Mutations in a minibinder against a Planctomyces phosphatase

The target was the catalytic domain of a dual specificity phosphatase from Planctomyces sp. SH-PL14.

Target sequence: MERVGLYGHNEPTTPERSYLVRHIPETSLWIGNAGDLRAPHVLYEVEVEIIIDLADNEPIPSLPRDLVYCRIPLSDDAGNPPWRLDLAVRTVVQGLEANRRCLVCCSAGMSRSVAVGAAALAEVGSVSFEAALKRIAEVGPCDVSPALALSIQSQLRGD

Starting binder: DDDDDDDDALWILEFYLEQLKKRKKAAGDDDEDELEAALKFVKKNGKKFKKSKDAKKLLKLVSKFADDEGDKKFIDFIFKLLN

Co-folded model of the target and the binder:
Amino acid sequence: MERVGLYGHNEPTTPERSYLVRHIPETSLWIGNAGDLRAPHVLYEVEVEIIIDLADNEPIPSLPRDLVYCRIPLSDDAGNPPWRLDLAVRTVVQGLEANRRCLVCCSAGMSRSVAVGAAALAEVGSVSFEAALKRIAEVGPCDVSPALALSIQSQLRGD
Amino acid sequence: DDDDDDDDALWILEFYLEQLKKRKKAAGDDDEDELEAALKFVKKNGKKFKKSKDAKKLLKLVSKFADDEGDKKFIDFIFKLLN
Repeated sequence: MERVGLYGHNEPTTPERSYLVRHIPETSLWIGNAGDLRAPHVLYEVEVEIIIDLADNEPIPSLPRDLVYCRIPLSDDAGNPPWRLDLAVRTVVQGLEANRRCLVCCSAGMSRSVAVGAAALAEVGSVSFEAALKRIAEVGPCDVSPALALSIQSQLRGD
Repeated sequence: DDDDDDDDALWILEFYLEQLKKRKKAAGDDDEDELEAALKFVKKNGKKFKKSKDAKKLLKLVSKFADDEGDKKFIDFIFKLLN
């Protein structure tokens, strides 16, 4: 068995964001990483109802059978097929419009999940992608690929 | 159209610079000041960024902070917009 957390899990204290997903205030959207999907207590504390897993390089997690789980893998760059970006964004939009607690994850929880979450908030709230992205960035640190962001913005504009 | 593509690239450049600045601030890195100056330049010029004689100089500065191929490709894309 591999000790995945040798450089992160063995520290005396868990960093504040190690095991906690990020709630976007005034919404039913949470942003998380692959580790959050392996930590059932985190999912129970949030009471997650729908998981949209965007990681293209993580194993499918073992989850309680009553959770809705959608894996829609995206690359962290400009190369995603338009239909897949659309599916990812619209899946999150549908969950938010149903007022369900949605957890959008990618591997690190810093780029793909942030960008797709922002696109969904922009659609639901009828605000710009820029405004939604800044809203998420104020909750915690982000490392959004500018190439991915540009590809999403272009697609939302109808290019 | 092309005008919308330019606007999109510019606000994404601003967002990218803000991410870099926050990272440097958290690390206590003096490069935060350079990134703040770059961010102010982009905000001040807005749509006129393409016409500014200092735009290429700023992008060369920003390219120092590009960590991966995606970032480098984005910076190259912005350079091409200036030409």

All structures and outcomes here came from computational prediction, and none was measured in a laboratory.

1. Ile12Tyr/Phe15Asn ranked far lower than the starting design, which remained the reference. In binder helix 1, Ile12 had rested against target Pro146, Ala149 and Leu150, and Phe15 against Leu133, Lys134, Ala137 and Val144. The variant could not be placed reliably. Tyrosine may have crowded the first patch, while polar asparagine may have suited the largely nonpolar second one poorly.

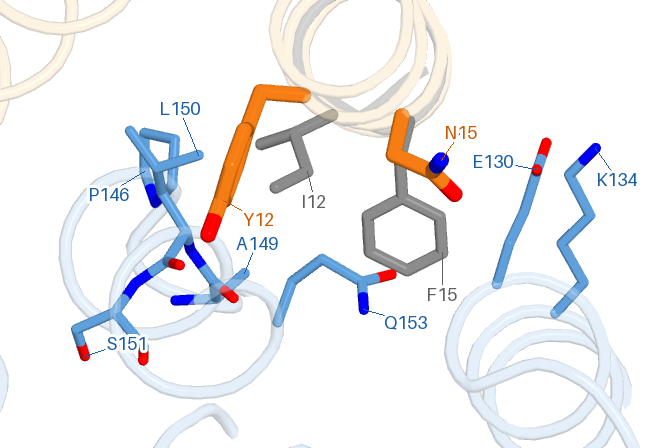
Ile12Tyr/Phe15Asn laid onto the earlier pose near target Lys134, Pro146 and Leu150, with old side chains gray, new ones orange and target residues blue. These views use one predicted model apiece and draw its polar contacts as dashes; the text counts only contacts that most of the models share.

2. Asp7Glu/Lys73Gln ranked better and became the reference. Position 7, in helix 1, made no lasting contact in either form. In helix 5, Lys73 had also been unengaged, whereas Gln73 brushed target Asp77, Ala78 and Ala147. Its neutral amide may suit that edge, though such faint contacts explained little.

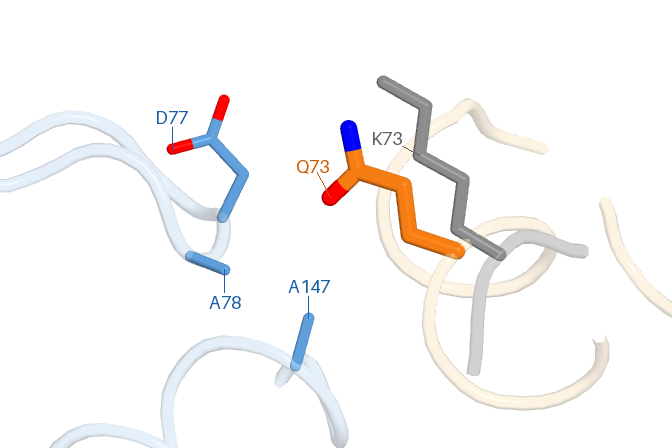
Lys73Gln with target Asp77, Ala78 and Ala147.

3. Gly70Tyr/Gln73Glu was predicted to impair binding severely. Both helix 5 positions lost their light contacts, including those of Gly70 with target Asp77, Ser145 and Ala147. The binder shifted, breaking hydrogen bonds from its Trp11 to target Gln153 and from its Gln19 to the target Val144 backbone. Tyrosine may have lacked room, and glutamate may have been repelled by Asp77.

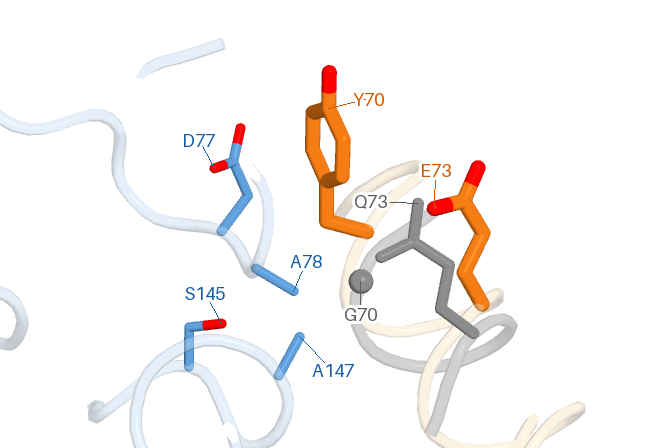
Gly70Tyr/Gln73Glu with target Asp77, Ala78, Ser145 and Ala147.

4. Arg23Asn/Asp71Ile ranked much worse. Position 23, in helix 1, exchanged a salt bridge with target Asp143 for a hydrogen bond to the Cys142 backbone. Position 71, in helix 5, grazed target Pro146 before and after. Binder Trp11 and Gln19 again lost their hydrogen bonds, a wider disturbance that may have mattered more than either local change.

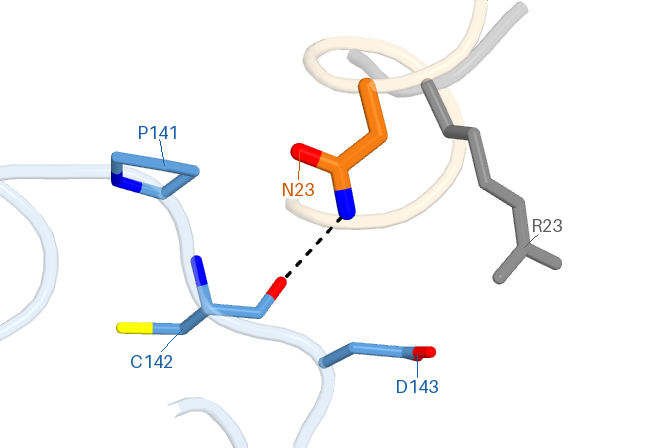
Arg23Asn with target Pro141, Cys142 and Asp143.

5. Lys50Leu/Glu69Lys was predicted to improve binding and was carried forward as the reference. Position 50, in helix 3, stayed out of contact. In helix 5, Lys69 formed a salt bridge with target Asp77 where Glu69 had made no stable contact, and binder Gln73 settled against target Ala78. Reversing the charge beside this acidic loop plausibly helped, even with binder Asp68 now near target Asp76, but it was not tested alone.

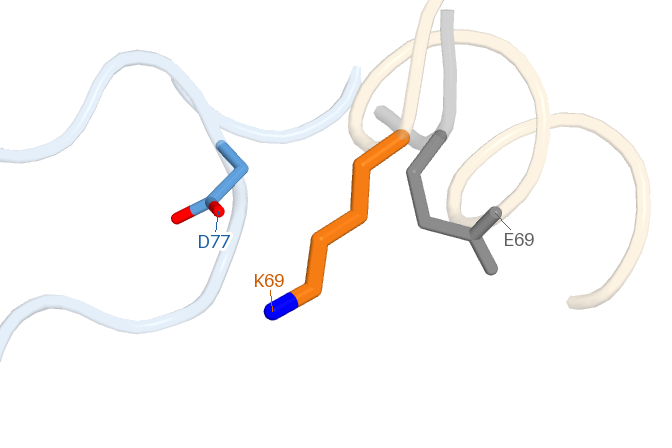
Glu69Lys with target Asp77.

6. With Gln19Asn/Phe77Glu, the design ranked lower. Gln19, in helix 1, had lain against target Asp143 and Val144 and hydrogen-bonded to the Val144 backbone. Asparagine, one methylene shorter, only skimmed Cys142 and Val144, apparently unable to reach that bond. In helix 5, Glu77 retained little of phenylalanine's contact with target Leu150.

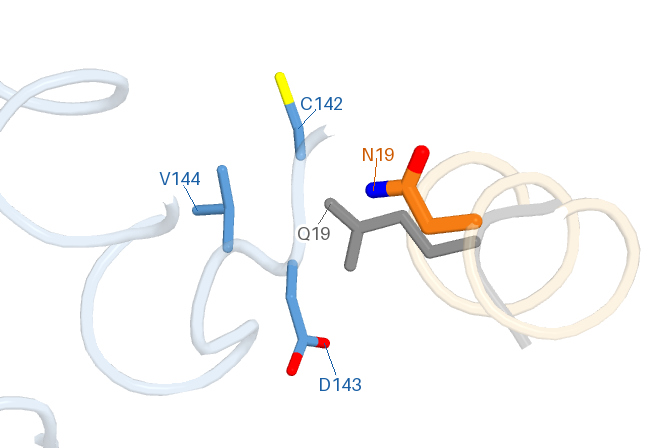
Gln19Asn with target Cys142, Asp143 and Val144.

7. Phe15Leu/Lys22Arg ranked about level with the reference and was not kept. Leu15 held only target Leu133 from the phenylalanine's broad patch, while Arg22, also in helix 1, gained a faint contact with Cys142. Binder Gln19 lost its packing against target Val144, and Lys69 its salt bridge. A smaller hydrophobic residue seemed adequate at 15, although the contacts did not explain why these losses cost so little.

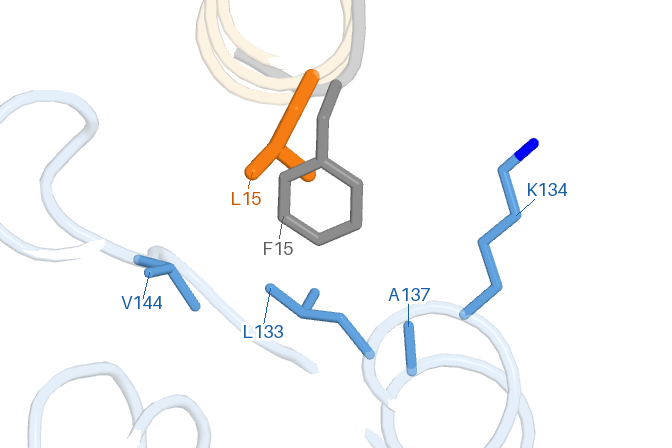
Phe15Leu with target Leu133, Lys134, Ala137 and Val144.

8. Lys22Arg/Lys44Arg left the ranking essentially unchanged. Arg22 just reached target Ala137, and position 44, in helix 2, stayed clear of the target. Both mutations preserved the charge at previously unengaged positions, consistent with the lack of effect.

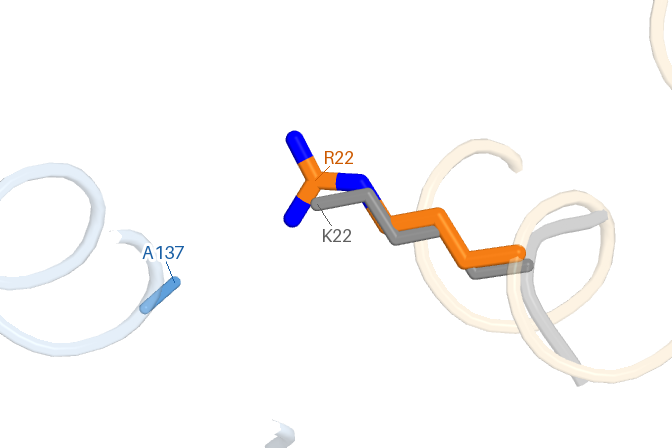
Lys22Arg with target Ala137.

9. For Asp8Tyr/Ile12Trp, the ranking was far worse, and no dependable binding arrangement emerged. Asp8, in helix 1, had contacted target Gln153 and Arg157, forming a salt bridge with the arginine that tyrosine could not reproduce. Ile12 had again given way to a large aromatic residue, suggesting limited room against target Pro146, Ala149 and Leu150, though either mutation could have been responsible.

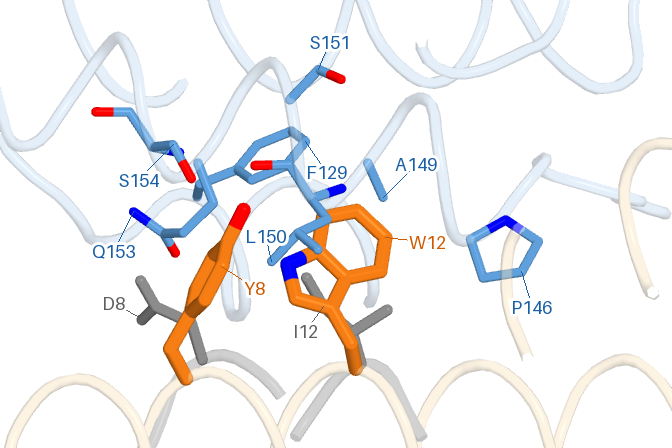
Asp8Tyr/Ile12Trp laid onto the earlier pose near target Pro146, Ala149, Leu150 and Gln153.

10. Tyr16Leu/Lys22Arg was predicted to impair binding. Leu16, in helix 1, still met target Pro146, and Arg22 made no persistent contact. Elsewhere, packing was lost between binder Asp8 and target Arg157, and between binder Phe74 and target Ala147. Since Lys22Arg had appeared in neutral variants, Tyr16Leu was the likelier cause, perhaps because an aromatic face fits a proline ring better.

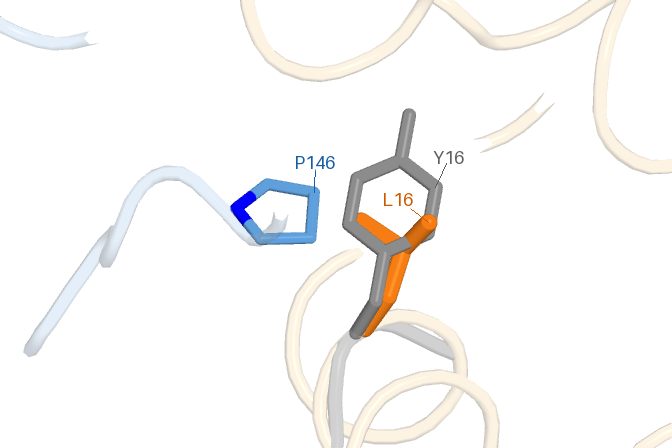
Tyr16Leu with target Pro146.

11. Asp1Asn/Phe77Glu ranked much the same as the reference. The binder's N-terminal residue stayed off the target, and this time Glu77 maintained the contact with target Leu150, presumably through its methylene groups. Position 77 therefore seemed not to need a ring, which pointed to Gln19Asn as the probable liability in variant 6.

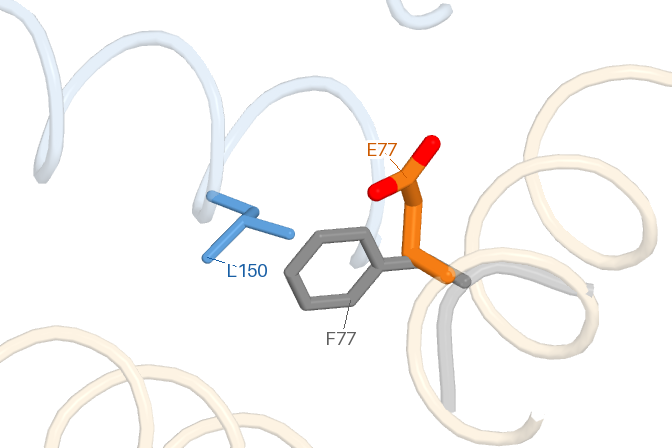
Phe77Glu with target Leu150.

12. A much lower ranking followed Phe15Tyr/Phe74Ala, for which the model found no trustworthy placement. Tyr15 added a hydroxyl at the largely nonpolar patch around target Leu133 and Val144. Ala74 removed the helix 5 ring that had covered target Pro146 and Ala147. Burying a polar group or leaving a cavity could each have been costly.

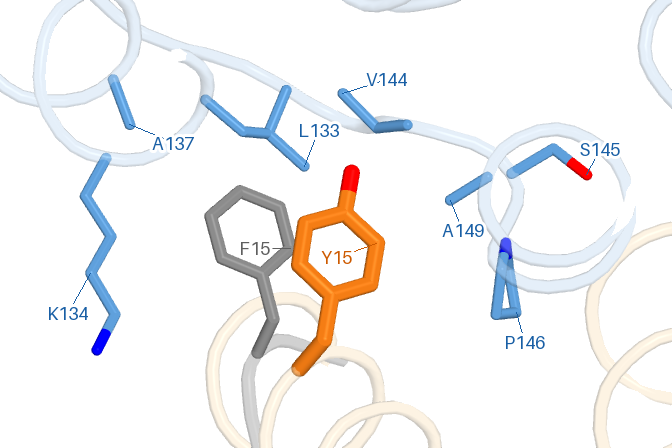
Phe15Tyr laid onto the earlier pose near target Leu133, Lys134, Ala137 and Val144.

13. Phe74Leu/Phe77Leu ranked far worse. Leu74 lost hold of target Pro146 and Ala147, and Leu77 only brushed Pro146 and Leu150. Binder Trp11 and Gln19 lost their hydrogen bonds, and new contacts, including a salt bridge from binder Lys69 to target Asp76, did not compensate. Given the tolerance for glutamate at 77, loss of the Phe74 ring was the more plausible cause.

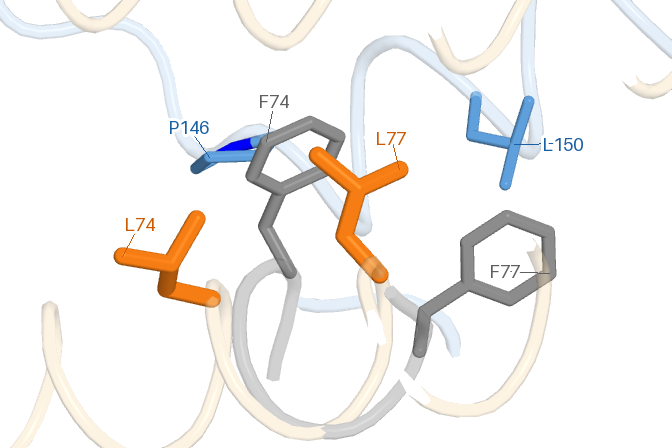
Phe74Leu/Phe77Leu near target Pro146 and Leu150, with the old binder laid onto the new pose.

14. Asp4Asn/Arg23Glu had no appreciable effect on predicted binding. Asn4, in helix 1, stayed against target Arg157, with a hydrogen bond replacing the salt bridge. Glu23 gave up arginine's pairing with target Asp143. Both ion pairs appeared dispensable, so losing the Arg23 bridge probably did not by itself explain variant 4.

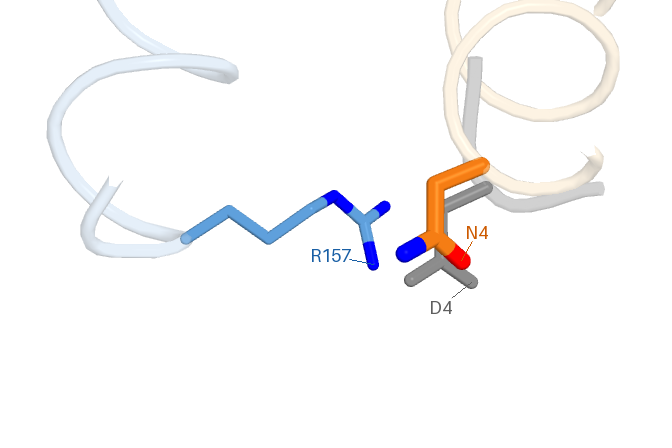
Asp4Asn with target Arg157.

15. Phe15Leu/Phe77Val ranked neither higher nor lower. Leu15 kept only a glancing contact with target Leu133, and binder Gln19 again lost its packing against target Val144. Val77 still leaned on target Leu150. Both positions apparently accepted smaller hydrophobic residues in a design that retained Ile12 and Phe74.

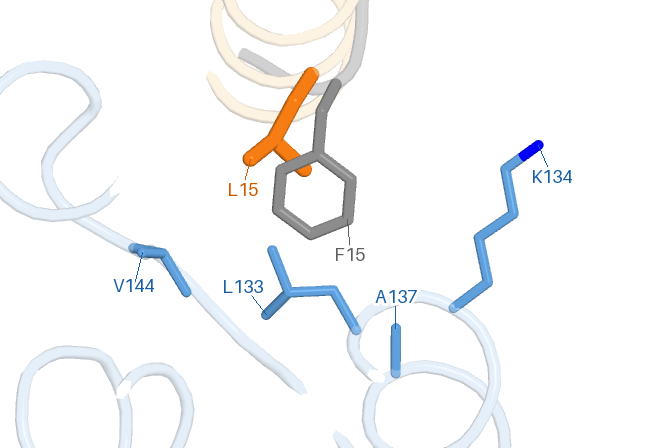
Phe15Leu with target Leu133, Lys134, Ala137 and Val144.

16. Arg23Trp/Phe74Met was predicted to impair binding sharply. Trp23 lay against target Cys142 and Asp143 without the salt bridge, and Met74 kept Pro146 but not Ala147. The binder shifted, bringing its Phe77 onto target Pro146, while its Gln19 lost both its packing and its hydrogen bond. The bulky indole may have displaced Gln19, or flexible methionine may have replaced the ring poorly.

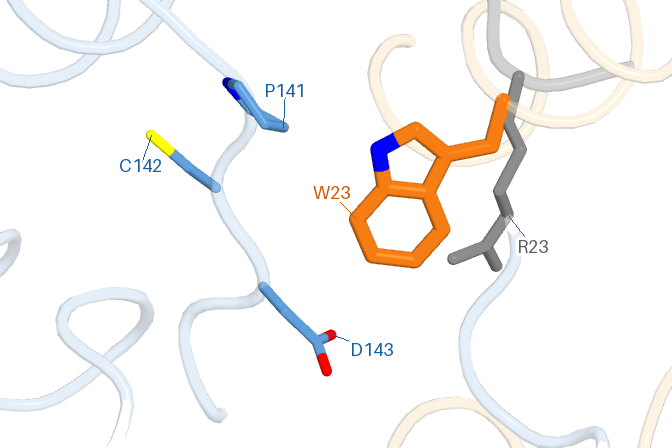
Arg23Trp near target Pro141, Cys142 and Asp143, with the old binder laid onto the new pose.

The best design overall was variant 5, carrying Asp7Glu/Lys50Leu/Glu69Lys/Lys73Gln. It ranked better than the start and had a confidently predicted interface, in which binder Gln73 also hydrogen-bonded to the target Ala78 backbone.

Final binder: DDDDDDEDALWILEFYLEQLKKRKKAAGDDDEDELEAALKFVKKNGKKFLKSKDAKKLLKLVSKFADDKGDKQFIDFIFKLLN

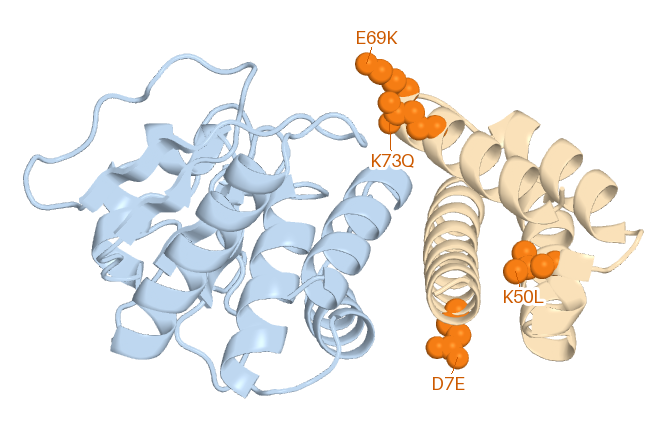
The final complex, with the target pale blue, the binder pale orange and side chains differing from the start as orange spheres.

The predictions favored a close hydrophobic fit around target Pro146, with a compact aliphatic residue at binder position 12 and aromatic rings at 16 and 74. Position 15 accepted phenylalanine or leucine against target Leu133. Binder Trp11, never mutated, covered target Phe129, Glu130 and Leu133 and hydrogen-bonded to Gln153.

Around this core, the favored designs had glutamine at binder position 19 to reach the target Val144 backbone, aspartate at 8 for target Arg157, and glycine at 70, lysine at 69 and glutamine at 73 beside the target's acidic loop. Binder positions 4, 22 and 77 were more permissive, and 23 did not require a positive charge.

Lower-ranking variants argued against bulky aromatics at binder positions 8, 12, 23 and 70, polar groups at 15, a shorter residue at 19, an acid at 73, and removing the ring at 16 or 74. Because every variant paired mutations, these individual preferences remained inferences.